Engineer: The target is the chemotaxis protein CheW from Alicyclobacillus: MSERQYILFSVADEQYGVPVEQVQSVERMLPIAHVPKTLPFIKGVVNLRGVVTPVLDLRERFGFPPAEADADTRIVVVQVERFLVGLIVDAVDDVVSIDASAVEPPPAMVGGVEAEYLHGVVRREDRVLILLNLTRVLSHAEERQLREAEKSVTG

The starting minibinder is: RRRRRRRLLQLLFVFFLFYKAEQARRMYRLFREEGFTEEDFDFDDDDDDDEGFRRVVRLMTYLAEKVLSQ

Folding the sequences together gives this model.
């Protein structure tokens, strides 16, 4: 039984968390280069110190209405396995320690997000904290195809 | 050398994240068939501020338009 640290952020008045060890940085909004004909929640790519980093709009990814960026808007840069992705969030709120025993299975309907993309939920005071499963936010089929493409890469 | 492999893998990740799997696979196939390599996506991180980045964005745009326009 152990505690794990999570970075907390807000999207559309809901609060989410990801493990701190998956977060590489929290950035202010960077210039985003658009690439045509992407999936709707894709904003484009940024140059993160020489790494082409995709940036996702979590409001759109989760089906919330889009909103304009403001002074609180942040890009939470996460690393899943060896890949970087930036998550646009409304605000970064806190870093908290959560005991694994406090994590409950997610209900079928929480914050408009399908349970399959969640690791669990935690009840804290008067709010529900929604813990994201970043691996599942990325399609499993896409991961398989990346593994196949990786085998064909020569270095 | 290790940096070039990571950058290519990161770019492949971007393709498969941005597009439906079938479309991303076609873009990767076109990338290979046209003879592009990881060197086309490699840029010095200290000397070419946005120039290498813009080159990569232009290539991504080319592949997307070529594969997805028809």
């Amino acid at each position: 039984m152990s505690e794990r640290q999570y970075i907390l952020f807000s999207v559309a008045d809901e609060q989410y968390g990801v493990p701190v060890e998956q977060v590489q940085s929290v950035e202010r909004m960077l210039p985003i280069a658009h690439v045509p004909k992407t999936l709707p929640f894709i904003k484009g790519v940024v140059n993160l110190r020489g790494v082409v980093t995709p940036v996702l709009d979590l409001r759109e990814r989760f089906g919330f209405p889009p909103a304009e960026a403001d002074a609180d808007t942040r890009i939470v840069v996460v690393q899943v396995e060896r890949f970087l992705v930036g998550l646009i969030v409304d605000a970064v709120d806190d870093v908290v320690s959560i005991d694994a025993s406090a994590v409950e299975p997610p209900p079928a309907m929480v914050g408009g997000v399908e349970a399959e993309y969640l690791h669990g939920v935690v009840r804290r005071e008067d709010r529900v904290l929604i813990l994201l499963n970043l691996t599942r936010v990325l399609s499993h089929a896409e991961e398989r195809q990346l593994r196949e493409a990786e085998k064909s890469v020569t270095g | 050398r290790r940096r070039r492999r990571r950058r290519l893998l990161q770019l492949l990740f971007v393709f498969f994240l941005f597009y439906k799997a079938e479309q991303a696979r076609r873009m990767y196939r076109l990338f290979r068939e046209e003879g592009f390599t990881e060197e086309d996506f490699d840029f010095d991180d200290d000397d070419d501020d946005d120039e290498g980045f813009r080159r990569v964005v232009r290539l991504m745009t080319y592949l997307a338009e070529k594969v997805l326009s028809q």

Where does it sit?

Analyst: Across the target's strands around Val45, Val52 and Pro54, reaching the Pro36 loop and the helix carrying Leu138 and Gln145. The binder's first and third helices supply most contacts. All structures and binding outcomes here are computed, not measured.

Engineer: With that as the reference, what does V14Y+F18I+F53H do?

Analyst: It is predicted to bind far worse. Originally, Val14 and Phe18 meet the target's Pro54, and Phe53 covers its Val45 and Val52. The new design has no reliable placement, so the disruption cannot be traced to one mutation.

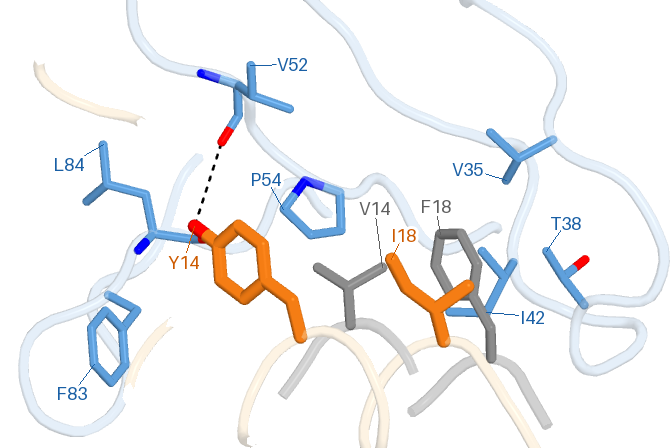
F18I and V14Y near the target's Val35, Ile42 and Pro54, with old side chains gray, new ones orange and target residues blue. Dashes in these pictures mark polar contacts in a single prediction; only those that persist from model to model count as bonds in the text.

Engineer: And R25L+D50L?

Analyst: Predicted affinity is essentially unchanged. Leu25 meets the target's Gln145 as arginine did, while Leu50 gives up a hydrogen bond to its Asn47, suggesting that bond is dispensable here.

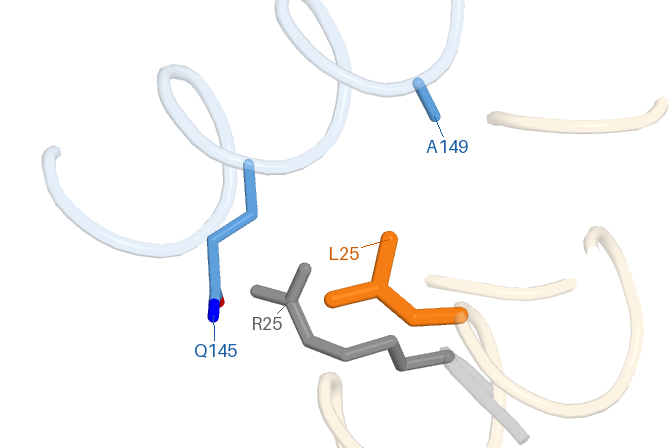
R25L beside the target's Gln145 and Ala149.

Engineer: What about Y28E+E65Q?

Analyst: It comes out level in the prediction. Glu28 loses tyrosine's contact with the target's Ala149, and Gln65 only grazes its Pro36. Both original contacts look peripheral.

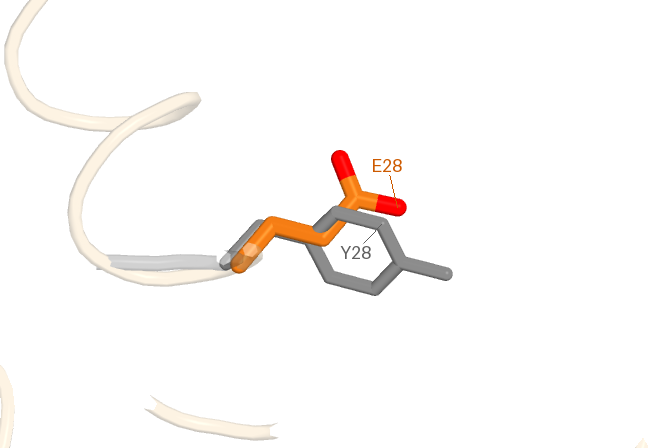
Y28E, with the old binder overlaid on the new pose and no target residue near enough to draw.

Engineer: How does D50N+T61W fare?

Analyst: It is expected to enhance affinity and becomes the reference. Asn50 keeps the hydrogen bond to the target's Asn47 without aspartate's charge. Threonine met only the target's Pro36, whereas Trp61 also lies against His34 and hydrogen-bonds to its backbone. Either mutation could be responsible.

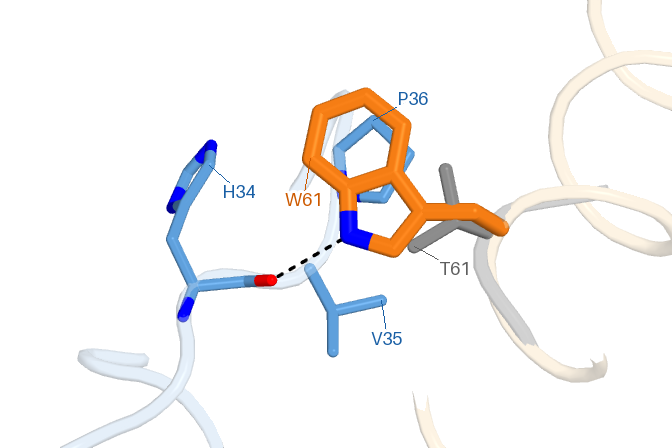
T61W by the target's His34, Val35 and Pro36.

Engineer: What happens with L8F+F16Y+D45E+W61S?

Analyst: Binding is predicted to stay about the same. Phe8 and Glu45 keep their respective target partners, Val153 and Arg49. Tyr16 trades the target's Leu138 and Leu146 for Ala149, and Ser61 lets go of its His34. Gains and losses may cancel.

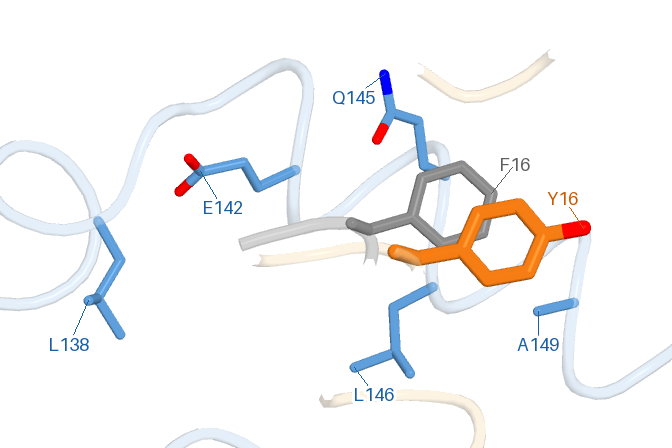
F16Y among the target's Leu138, Gln145, Leu146 and Ala149.

Engineer: Does R7Q+L11V+F31A change anything?

Analyst: No real shift in affinity is expected. Gln7 preserves arginine's hydrogen bond to the target's Gly50 backbone and adds one at Val52. Val11 loses leucine's faint touch on that valine, and position 31 has no lasting target contact either way.

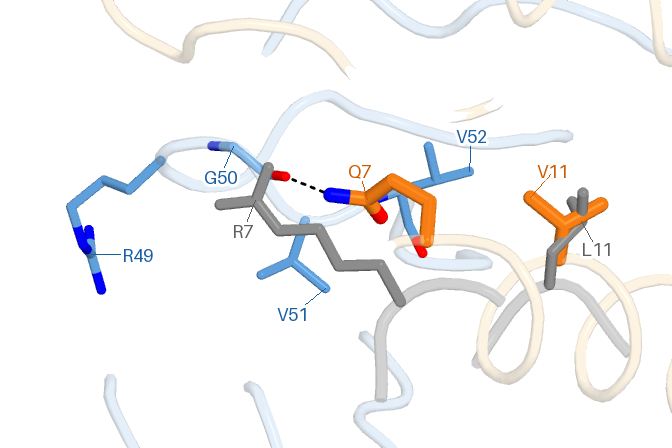
R7Q and L11V near the target's Gly50, Val51 and Val52.

Engineer: And L11V+R29E+S69N?

Analyst: This is expected to be a stronger binder, making it the new reference. Val11 now settles against the target's Val52, and Asn69 hydrogen-bonds to its Lys37, which serine did not reach. Position 29 stays off the interface. L11V also appeared in the previous, level design, so any benefit from it may depend on context.

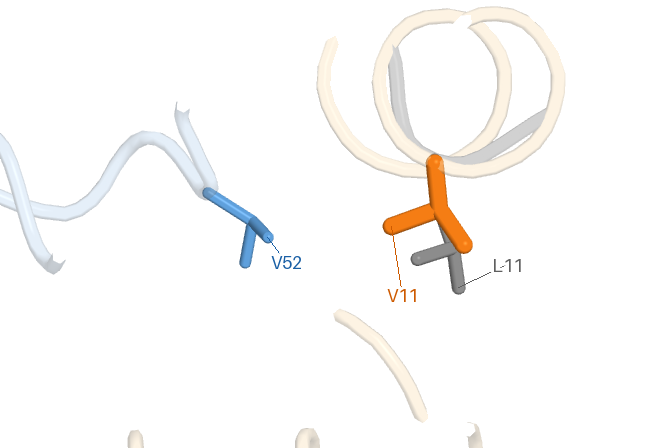
L11V next to the target's Val52.

Engineer: What does F53W+L68Y give?

Analyst: It falls far behind in the prediction. Trp53 retains most of phenylalanine's target partners but loses Ala33, while Tyr68 keeps the target's Lys37 and loses Pro36. The larger rings may fit poorly, since the binder's first helix also loses contact with the target's Val137 and Leu138.

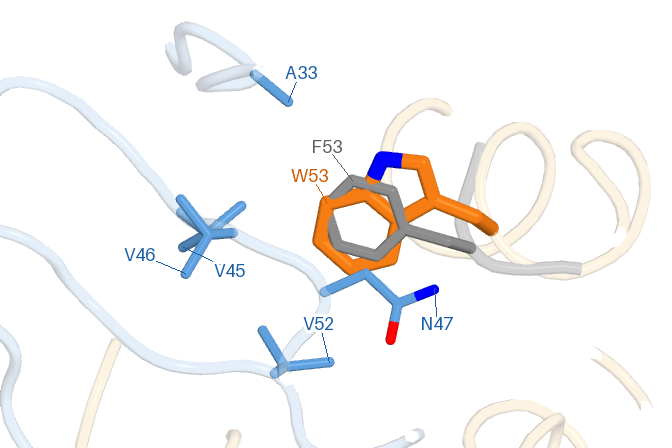
F53W among the target's Ala33, Val45, Asn47 and Val52.

Engineer: How about R5S+F13Y+E65A+L68F?

Analyst: A large drop in affinity is predicted. In the reference, Phe13 sits among hydrophobic target residues including Phe83 and Val85, Arg5 meets the target's Thr154, and Glu65 and Leu68 rest on its Pro36. The mutant's placement is too uncertain to show which loss matters.

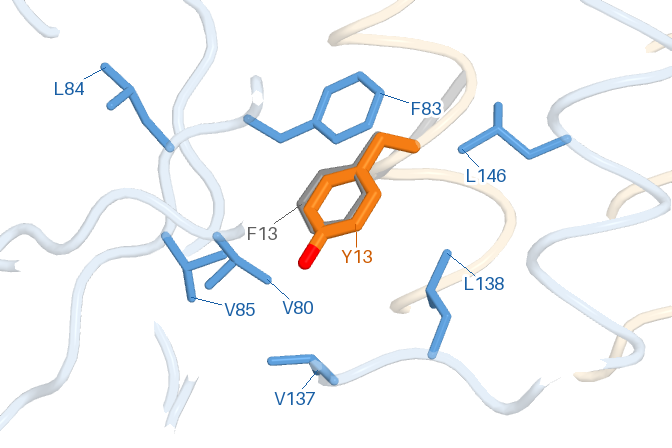
F13Y near the target's Phe83, Val85 and Leu138.

Engineer: What is the effect of L9R+Q10I?

Analyst: It is predicted to weaken binding greatly. Gln10 hydrogen-bonds to the target's backbone at Val52 and Leu84, which isoleucine's side chain cannot do. Arg9 keeps leucine's contact with the target's Glu150 but brings positive charge near its Arg147. Lost bonds and repulsion could both contribute.

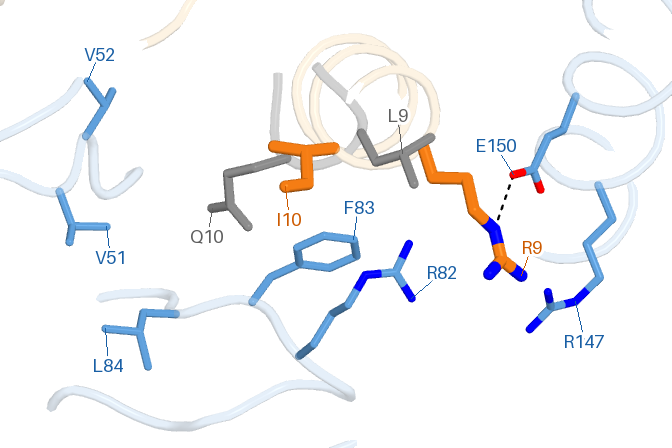
Q10I and L9R near the target's Val52, Leu84, Arg147 and Glu150.

Engineer: And D45E+W61S by themselves?

Analyst: The pair comes out ahead in the prediction and is carried forward. Glu45 stays against the target's Arg49, a suitable partner for an acid, but leaves Gly50. Ser61 keeps only the target's Pro36. Tryptophan had already lost its backbone hydrogen bond in the reference, so its bulk may have offered little, but the contacts do not explain the gain.

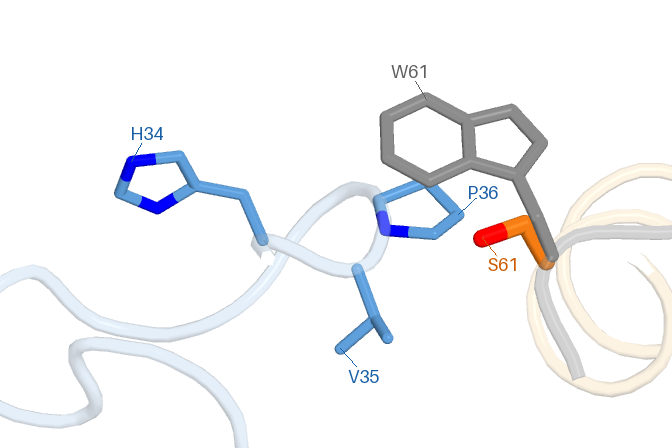
W61S by the target's His34, Val35 and Pro36.

Engineer: What about R5V+L8V?

Analyst: That is expected to reduce affinity. Position 5 only brushes the target before and after, but shortening Leu8 loosens its contact with the target's Val153. Valine also favors helices less than either original residue, which may contribute.

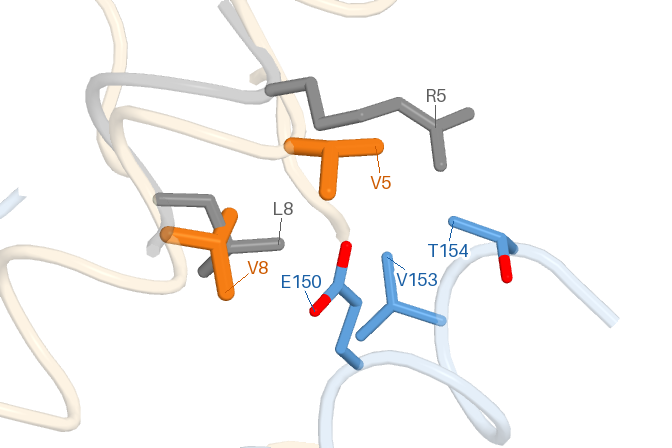
R5V and L8V near the target's Val153 and Thr154.

Engineer: How does L9V+F53Y compare?

Analyst: It is expected to be a much weaker binder. Val9 shifts from the target's Glu150 to Phe83. Tyr53 gains hydrogen bonds to the target's backbone at Val45 and Asn47, but loses phenylalanine's packing against Ala33 and Val45. Those bonds may be a poor exchange for nonpolar contact.

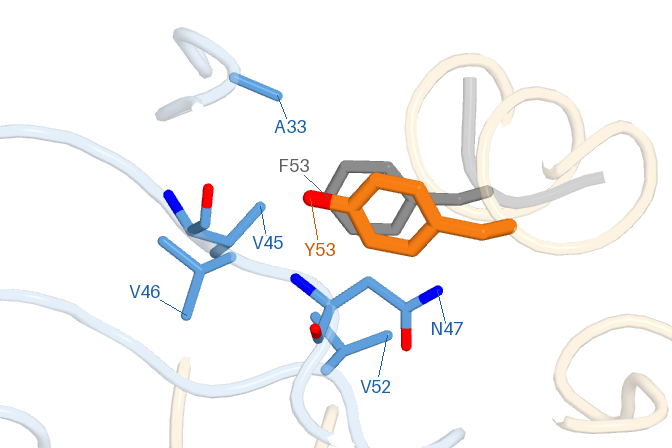
F53Y among the target's Ala33, Val45, Asn47 and Val52.

Engineer: And K20G+F43V+E65L?

Analyst: The prediction is about even. Val43 keeps the target's Gly50 but no longer reaches Asn47 or Val52. Leu65 meets the target's Pro36 as glutamate did, and position 20 remains out of contact.

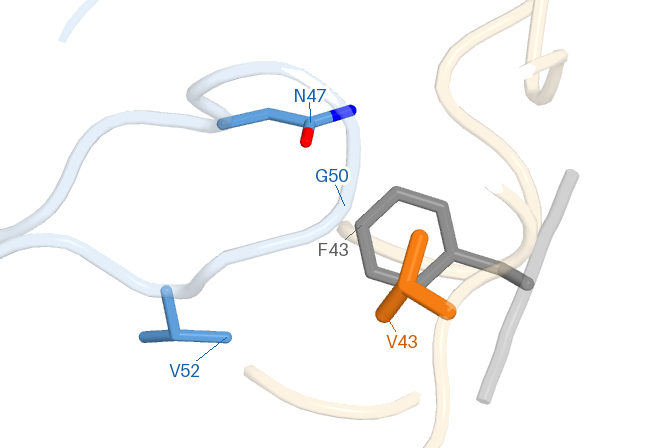
F43V near the target's Asn47, Gly50 and Val52.

Engineer: What does L17F+Y28F do?

Analyst: Predicted binding weakens sharply. Phe17 adds the target's Leu56 and Leu138 to leucine's partners, Pro54 and Val85. Meanwhile, the binder's Phe13 loses that same Leu138, and Phe28 loses the target's Ala149. Crowding at position 17 is plausible, though unproven.

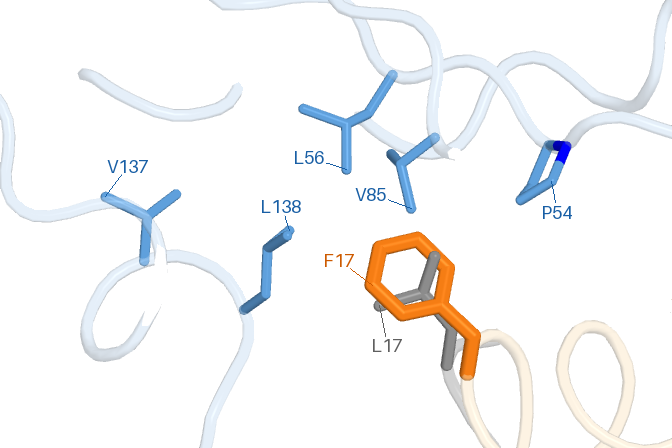
L17F among the target's Pro54, Leu56, Val85 and Leu138.

Engineer: What about F16K+K20G+R25E+E65L?

Analyst: It is predicted to bind better and takes over as the reference. Lys16 gives up phenylalanine's contacts with the target's Gln145 and Leu146 and skims its Glu142, perhaps with some charge attraction. Gly20 lightly touches the same helix, Glu25 leaves it, and Leu65 adds the target's Lys37. K20G and E65L appeared in a level design earlier, hinting at a role for F16K or R25E, although F43V clouds that comparison.

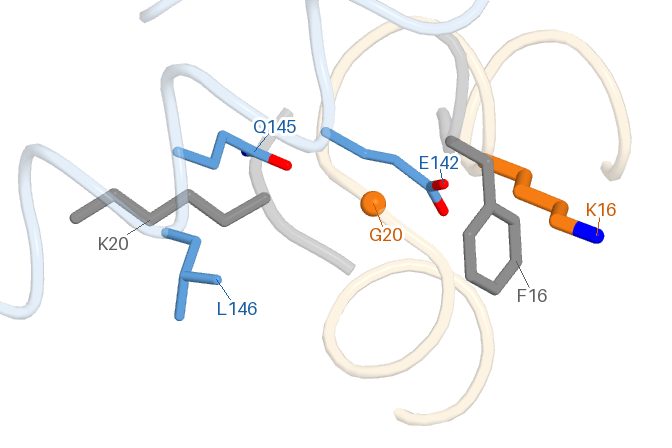
F16K and K20G beside the target's Glu142, Gln145 and Leu146.

Engineer: How does Y19I+E45A+F53L come out?

Analyst: Far behind in the prediction. Ile19 loses tyrosine's hydrogen bond to the target's Pro36 backbone and its contact with Thr38. Ala45 still meets the target's Arg49, but without a complementary charge. Leu53 keeps all of phenylalanine's partners, though it may fill the space less well.

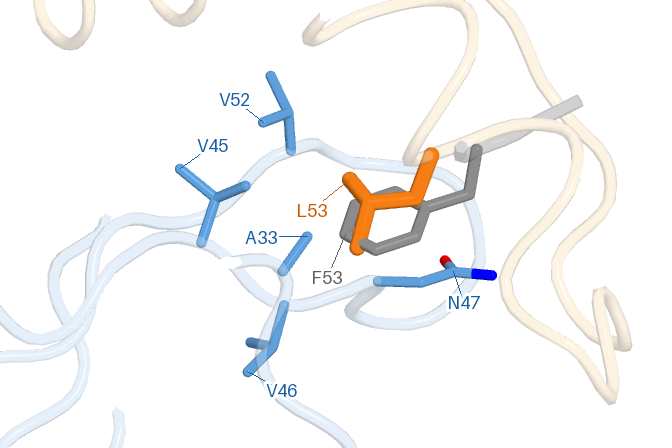
F53L among the target's Ala33, Val45, Asn47 and Val52.

Engineer: And F13Y+Y19F+F43Y?

Analyst: Affinity is expected to hold steady, so the reference stays. Tyr13 keeps the target's Phe83 and Val85, so tyrosine can be tolerated there. Phe19 loses the hydrogen bond to the target's Pro36 but lies against Val35, Lys37 and Thr38, suggesting the ring matters more than the hydroxyl. Tyr43 adds a hydrogen bond to the target's Asn47.

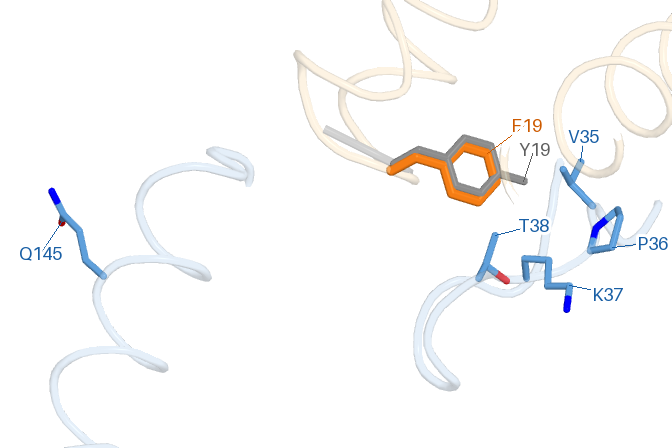
Y19F by the target's Val35, Pro36, Lys37 and Thr38.

Engineer: Which design is best overall?

Analyst: The one carrying L11V+F16K+K20G+R25E+R29E+D45E+D50N+T61S+E65L+S69N relative to the start. It is predicted to bind far better, with a confidently modelled interface: RRRRRRRLLQVLFVFKLFYGAEQAERMYELFREEGFTEEDFDFDEDDDDNEGFRRVVRLMSYLALKVLNQ

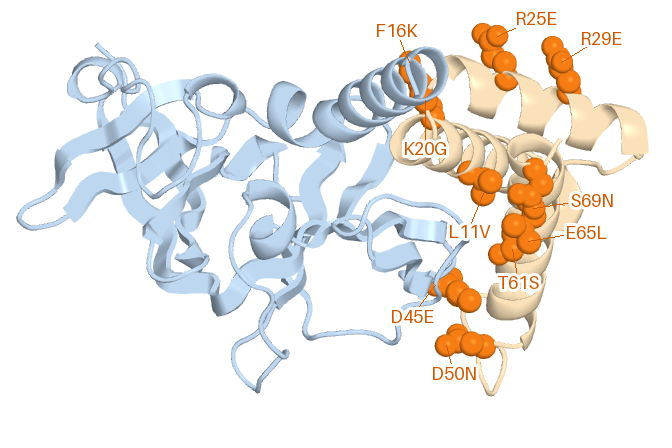
The final complex, with the target pale blue, the binder pale orange and side chains that differ from the start as orange spheres.

Engineer: So what does this target want from a binder?

Analyst: The predictions favor hydrophobic coverage of the target's strands by the binder's Val11, Val14, Leu17, Phe18 and Phe53, with aromatic rings at 13 and 19. Around that core, they favor polar side chains with matching target partners: Arg7 and Gln10 for exposed backbone, Glu45 for Arg49, Asn50 for Asn47, and Asn69 for Lys37. A small Ser61 and a nonpolar Leu65 suit the target's Pro36 loop.

They argue against replacing Phe53, since every design that does so fares far worse, although always alongside other mutations. With the same caveat, they disfavor extra bulk at 17, rings at 68, valines at 5 and 8, and arginine at 9 paired with a nonpolar residue at 10.